Interviewer: The target is a phage XkdN-like protein from Clostridium, possibly just one domain. What is the site like?

Designer: It is mostly helical, with a short stretch of loop, and mixes charged, polar and hydrophobic side chains. All structures and outcomes here are computed predictions, not measurements.

Interviewer: The target sequence is: MNKMSLEDFIKKGLEKSEGIRKEADIEIEGYGPITFIRPTEDNILEYLDAQANAIKMNKNEEIIGTDYKLLANASKEFIYFSCPFLQNPELHKAWGIKDPLDAPVKAFGVENLAGIAKKIKEAFGDGKKTKEKLKN

The starting binder, a nanobody numbered sequentially rather than by an antibody scheme, is: QVKLEESGGGLVQAGRSLRLSCAASEHLSNFKLLGWFRQAPGKERESVAVIDPDSDRTSYADSVKGRFTISRDNAKKTLYLQMNSLKPEDTAVYYCAAYRSAYRNGWSWGQGTQVTVSS

In silico complex, binder last:
Amino acid sequence: MNKMSLEDFIKKGLEKSEGIRKEADIEIEGYGPITFIRPTEDNILEYLDAQANAIKMNKNEEIIGTDYKLLANASKEFIYFSCPFLQNPELHKAWGIKDPLDAPVKAFGVENLAGIAKKIKEAFGDGKKTKEKLKN
Amino acid sequence: QVKLEESGGGLVQAGRSLRLSCAASEHLSNFKLLGWFRQAPGKERESVAVIDPDSDRTSYADSVKGRFTISRDNAKKTLYLQMNSLKPEDTAVYYCAAYRSAYRNGWSWGQGTQVTVSS
């Protein structure tokens, strides 16, 4: 019988956890590569929920638009908590930022937030491995 | 909606200390960020001190770094701001703030407490 044993399942789970990418350098137009950290599971779920709730539908369940304010606000939050540079008080001082959650808008512009959030989500998607496992 | 109630403000001489308290109506771990903001007359509200309740990572405005300390007591659902070596430039209304998510209205605010620092 070739059923997965509990011991093998535990071992495979630990190997998956050890191999998961925890940070990524992402090329951002105008800046070059910027280091992002893996979003928490809660932040991923909240972002996905916000994307779903941004879809506007009529009474016939036909898509009629996008709540771009919700999507932009969710995107800036997702980016902020995944980007140590944007959380750094030296950056806030240098850019005159009064609310730390405005840092992503200042850095990238409101129109680019959803695209950058997508890049972050893709960089930490299924099967991505930590860069710490360098060969040679 | 969380209720946030500040206390501990007042008139104080420069160089002295105050401790602000903020009672929250729910557990502080429910928020992604907790903080103190201030607004001086004619100026925009600005962050003074922010704490991430999951990691305890703190950040401070440059103007208060080394003088102010943000802290919390989870059992009492209370956020604190210890303000040492107060300067007249610290005169402002101080607001307790809690950030849940952009999806859920972002920052929630207390009503504010006045801090006035005289020479």

Does Lys32Glu make it a weaker binder?

Designer: Yes, it is predicted to be far weaker. In CDR1, Lys32 forms salt bridges with target Glu46 and Glu77, hydrogen-bonds to Asn43 and rests against Phe81. The variant cannot be placed reliably, but those acids probably repel a glutamate.

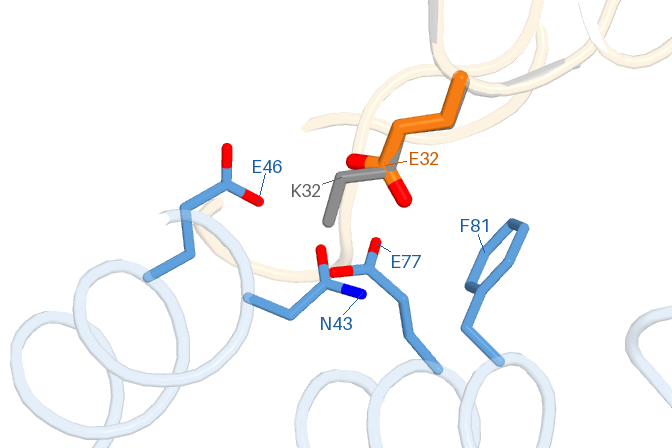
Lys32Glu is overlaid on the parent's pose near target Asn43, Glu46, Glu77 and Phe81, with the old side chain gray, the new orange and the target blue. In every panel, a dashed line is a polar contact in that particular model; some don't hold up in repeat predictions, and the text doesn't count them.

Interviewer: Might Ser101His + Trp107Lys bind more poorly?

Designer: Yes, poorer binding is expected, with an uncertain pose. In CDR3, Ser101 only grazes the target, while Trp107 hydrogen-bonds to target Asp99 and lies against Leu101. Losing that ring may matter, though neither change is isolated.

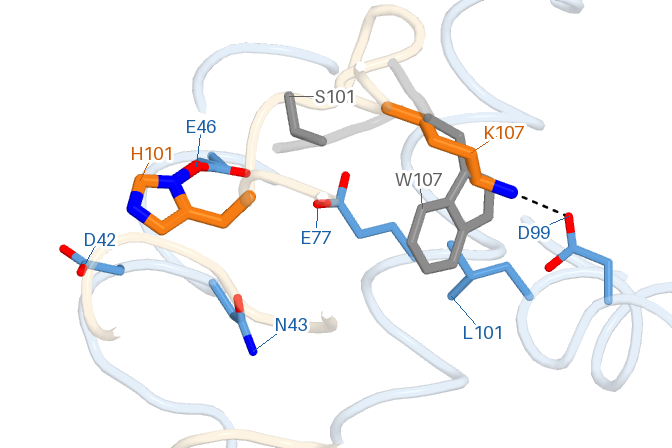
Ser101His + Trp107Lys is shown with target Glu46, Glu77, Asp99 and Leu101.

Interviewer: How would Leu33Tyr + Trp107Thr change engagement?

Designer: It greatly weakens predicted engagement, leaving no dependable pose. The parent's Leu33 nestles against target Tyr80 and Phe81. Tyrosine might crowd them, while threonine probably cannot cover what tryptophan does.

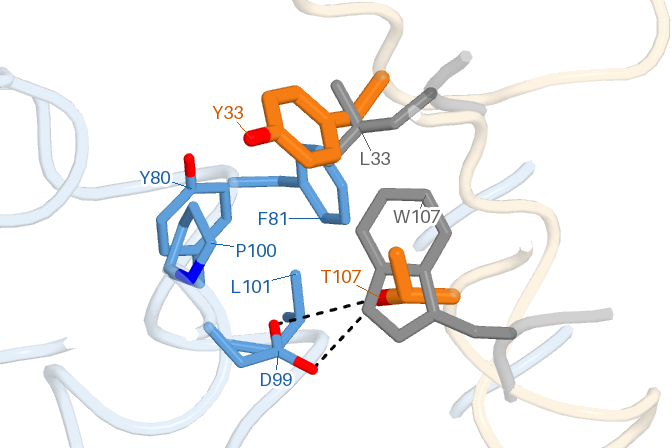
Leu33Tyr + Trp107Thr is shown with target Tyr80, Phe81, Asp99 and Leu101.

Interviewer: Which way does Leu33Asp shift affinity?

Designer: Downward, by prediction. The pose is uncertain, but a carboxylate plausibly suits the target's aromatic patch less well than leucine does. The starting design remains the parent.

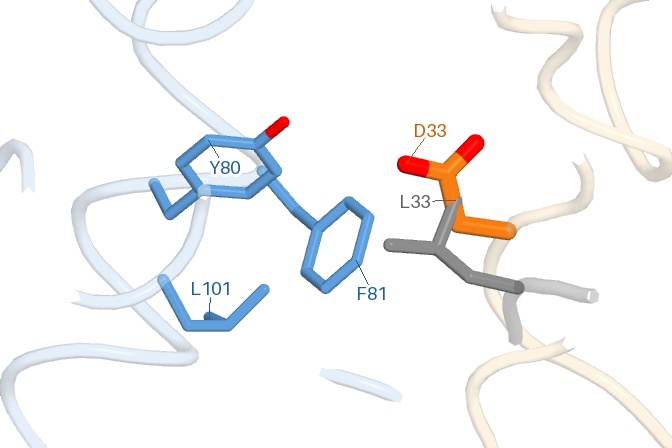
Leu33Asp appears beside target Tyr80, Phe81 and Leu101.

Interviewer: Does Asp52Asn weaken binding?

Designer: No, predicted binding is stronger, and this becomes the parent. Neither residue at this CDR2 position holds a steady target contact. Framework Phe37 now meets target Asp99, but the contacts don't explain why removing the charge helps.

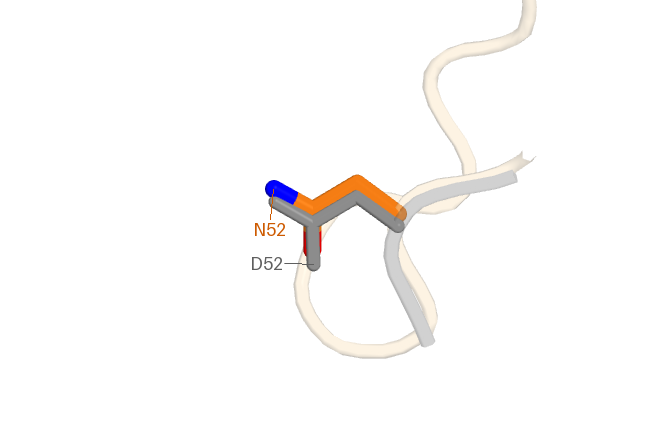
Asp52Asn has no target residue close enough to draw.

Interviewer: Might Arg57Asn + Tyr99Gly + Ser101Leu bind more poorly?

Designer: Yes, far poorer binding is expected, without a trustworthy pose. Binder Arg57 and Ser101 only brush the target, whereas Tyr99 hydrogen-bonds to target Glu77 and presses against target Leu101. Removing that ring is the likeliest of the three causes.

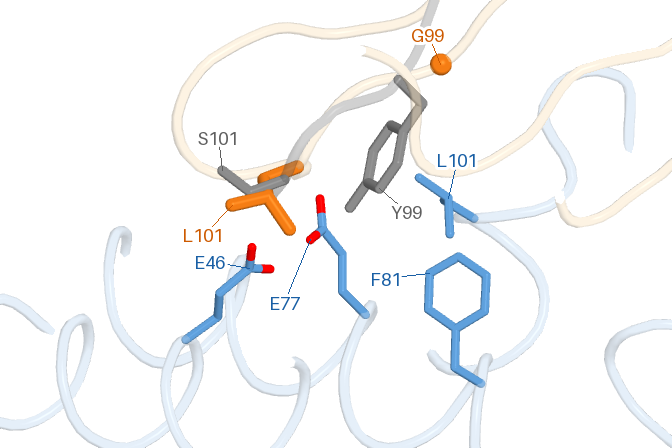
Tyr99Gly + Ser101Leu is shown with target Glu46, Glu77, Phe81 and Leu101.

Interviewer: How would Ser59Pro change engagement?

Designer: Modelled engagement is about the same, so the parent stays. Both residues touch target Pro89. Other contacts are traded: framework Ser47, for example, gains a hydrogen bond to target His92 and loses its backbone pairing with Lys98.

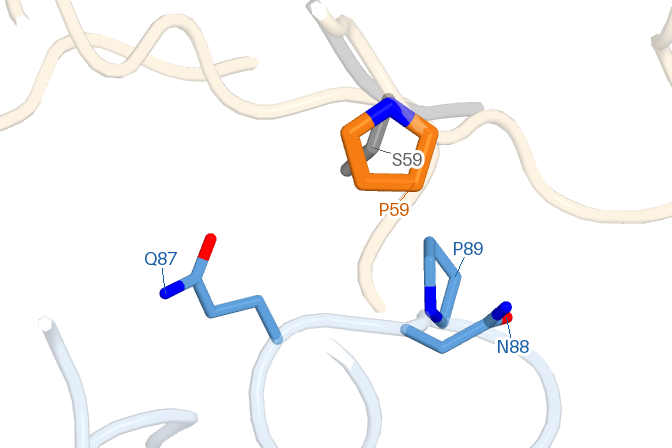
Ser59Pro appears near target Gln87, Asn88 and Pro89, with the parent overlaid on the new pose.

Interviewer: Predict how Ser55Ile + Asn105Gly shifts affinity.

Designer: Upward; predicted affinity rises, and both changes carry forward. Neither position contacts the target steadily, before or after. Binder Val50 and Ala102 gain contact with target Pro100 and Ala74 respectively, while binder Leu33 and Tyr103 leave target Tyr80 and Ala50. The loops may settle differently.

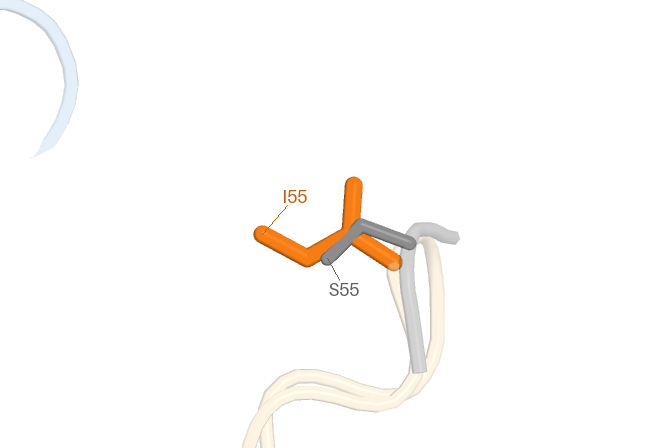
Ser55Ile has no target residue near enough to show.

Interviewer: Does Val50Asp + Trp107Tyr make a weaker binder?

Designer: No, a stronger one is predicted, and it becomes the parent. Tyr107 keeps the hydrogen bond to target Asp99 and reaches Leu101, which the parent's tryptophan no longer lies against. Position 50 eases away from target Pro100 as binder Ser47 meets it. The smaller ring may fit better, but either change could be responsible.

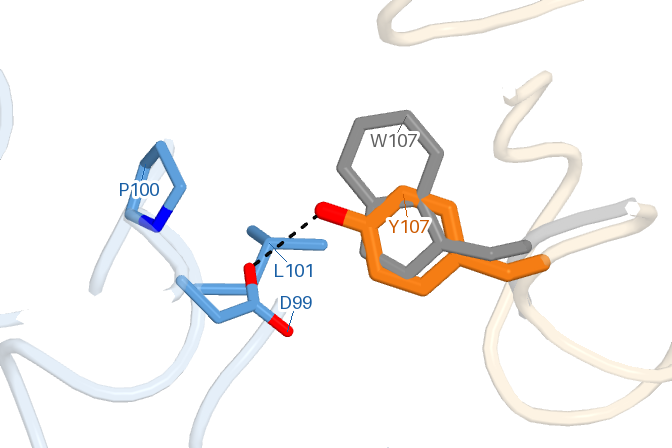
Trp107Tyr appears beside target Asp99, Pro100 and Leu101.

Interviewer: Might Ser29Leu + Tyr103Arg bind more poorly?

Designer: No, similar binding is expected, and neither change is kept. Position 29 makes no lasting contact. Arg103 preserves tyrosine's contacts with target Asn53 and Leu70, exchanging packing against Ala50 for a salt bridge with Asp49. Binder Lys32 also pairs with target Asp42, without evident net benefit.

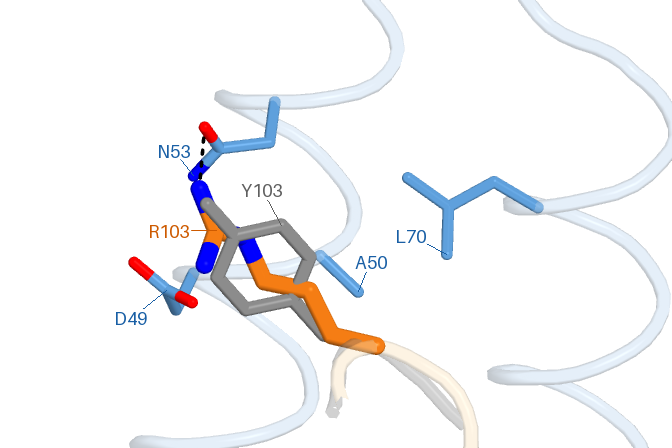
Tyr103Arg appears among target Asp49, Ala50, Asn53 and Leu70.

Interviewer: How would Asp50Val + Tyr107Met change engagement?

Designer: It sharply weakens predicted engagement. Methionine touches target Asp99 but loses the hydrogen bond and the Leu101 contact, while Val50 only skims target Gln87. Framework contacts with target Lys98 and Asp99 are also lost, so the hold on that loop appears to slip, despite new packing by binder Leu33.

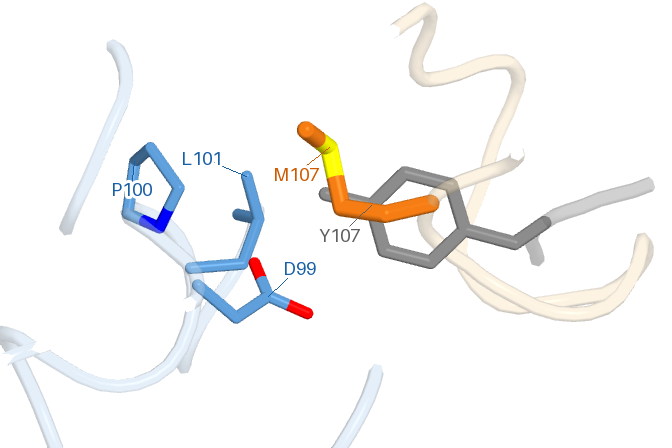
Tyr107Met appears beside target Asp99, Pro100 and Leu101.

Interviewer: Which way does Lys32Tyr + Tyr107Trp shift affinity?

Designer: Steeply downward, by prediction. Trp107 retains tyrosine's contacts. Tyr32 hydrogen-bonds to the backbone of target Asp42 but gives up lysine's bonds to target Asn43 and Glu46. The lost charge is a plausible cause, although binder Arg104 now pairs with that glutamate and tryptophan may contribute too.

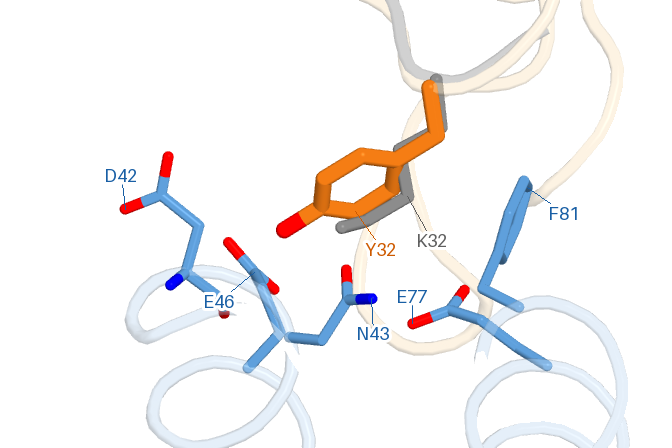
Lys32Tyr appears among target Asp42, Asn43, Glu46 and Phe81.

Interviewer: Does Asp50Met + Arg57Tyr + Ser59Trp weaken binding?

Designer: Yes, weaker binding is predicted. Positions 50 and 57 remain marginal contacts. Trp59 reaches further than serine, lying against target Pro89, His92 and Pro100 and hydrogen-bonding to His92. Binder Ser47 loses target Pro100, but the contacts don't clearly explain the decline.

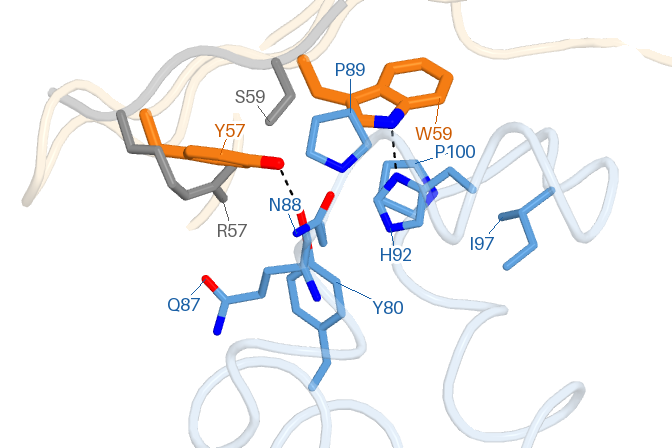
Arg57Tyr + Ser59Trp is shown with target Gln87, Pro89, His92 and Pro100.

Interviewer: Might Tyr99Glu + Tyr103Gln bind more poorly?

Designer: Yes, much poorer binding is expected, and no reliable pose emerges. CDR3 loses one ring against target Glu77 and Leu101 and another against Ala50, Asn53 and Leu70. The new glutamate may also repel target Glu77.

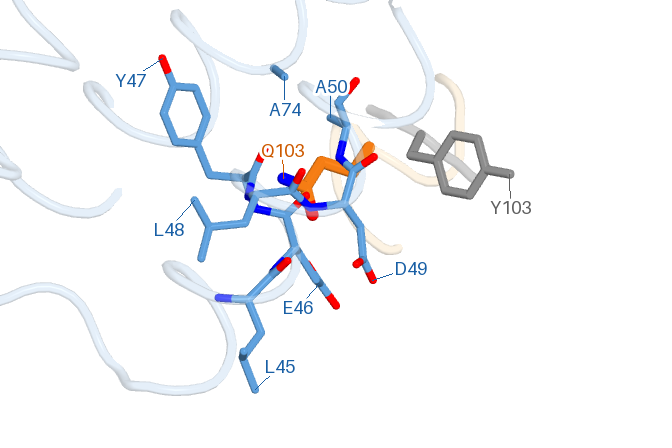
Tyr103Gln is overlaid on the parent's pose near target Glu46, Asp49, Ala50 and Ala74.

Interviewer: How would Arg57Lys + Tyr103Leu + Arg104Tyr change engagement?

Designer: It strengthens modelled engagement, giving a new parent. Lys57 hydrogen-bonds to target Gln87, which arginine only brushes. Leu103 loses the hydrogen bond to target Asn53 but fits against Asp49, Asn53 and Leu70, suggesting that packing suffices here. Position 104 has no steady contact either way, and no single change can take the credit.

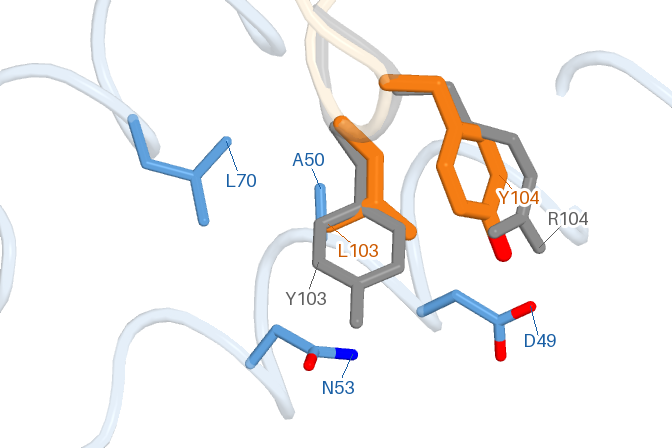
Tyr103Leu + Arg104Tyr is shown with target Asp49, Ala50, Asn53 and Leu70.

Interviewer: Predict how Ala102Gln shifts affinity.

Designer: Downward; predicted affinity drops, so alanine stays. Both residues sit against target Asn73 and Ala74 and bond to Glu77 through their backbone. The contacts leave the loss unexplained, though glutamine may be cramped.

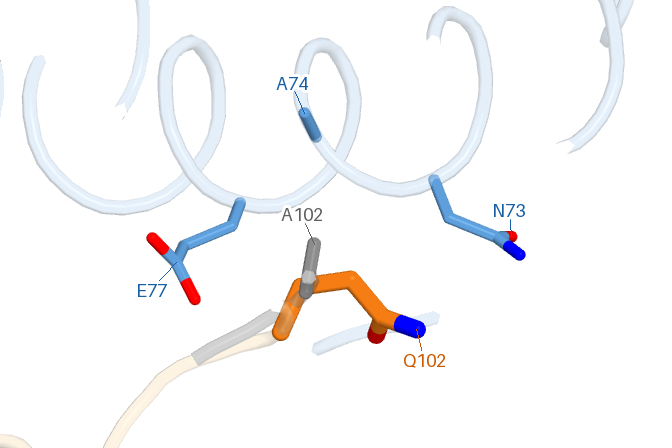
Ala102Gln appears beside target Asn73, Ala74 and Glu77.

Interviewer: Does Ser59His make a weaker binder?

Designer: No, predicted binding is essentially unchanged, and serine stays. Histidine leans more fully on target Gln87 and Pro89, but binder Lys57 loses its hydrogen bond to that glutamine, perhaps cancelling the gain.

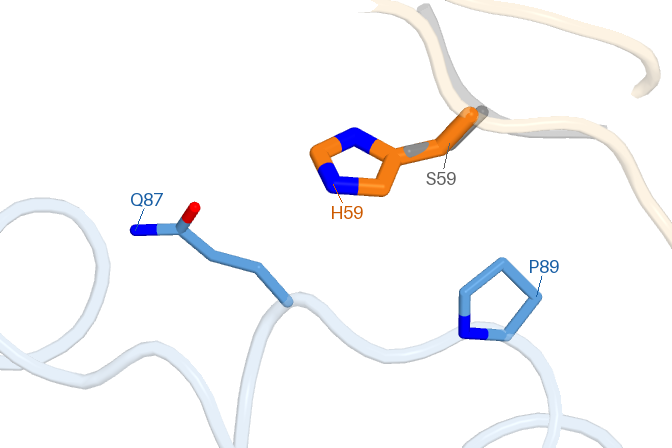
Ser59His appears beside target Gln87 and Pro89.

Interviewer: Which design is best overall?

Designer: The one carrying Val50Asp + Asp52Asn + Ser55Ile + Arg57Lys + Tyr103Leu + Arg104Tyr + Asn105Gly + Trp107Tyr. It has a confidently modelled interface and is predicted to bind far better than the start.

Its sequence is: QVKLEESGGGLVQAGRSLRLSCAASEHLSNFKLLGWFRQAPGKERESVADINPDIDKTSYADSVKGRFTISRDNAKKTLYLQMNSLKPEDTAVYYCAAYRSALYGGYSWGQGTQVTVSS

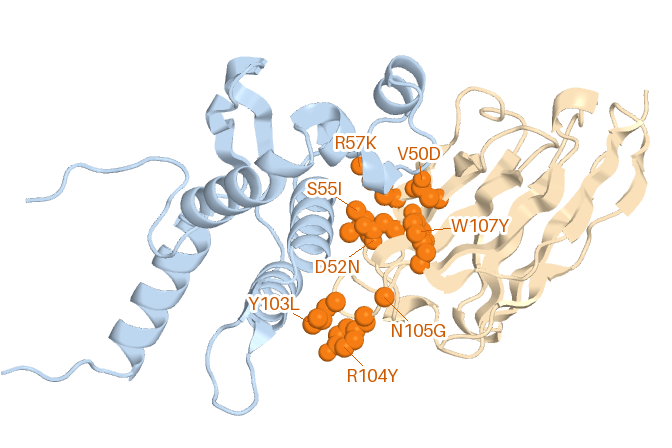
The final complex shows the target in pale blue and the binder in pale orange, with side chains that differ from the start as orange spheres.

Interviewer: What does this target want from a binder?

Designer: The predictions favor a positive lysine at binder position 32, facing target Glu46 and Glu77. They favor hydrogen-bonding rings at 99 and 107, meeting target Glu77 and Asp99 respectively and sharing Leu101. Small alanine suits 102, while 103 accepts varied side chains that reach target Asn53 and Leu70.

In CDR2, they prefer asparagine to aspartate at 52, and Lys57 offers a bond to target Gln87. The framework takes part too: Phe37, Glu46 and Ser47 hold the target's Lys98 to Pro100 stretch, and binder Asp62 pairs with target Lys93.

The predictions argue against acids at 32 or 33 and glutamine at 102. They also discourage removing the rings at 99 and 107, though that evidence comes only from combined changes.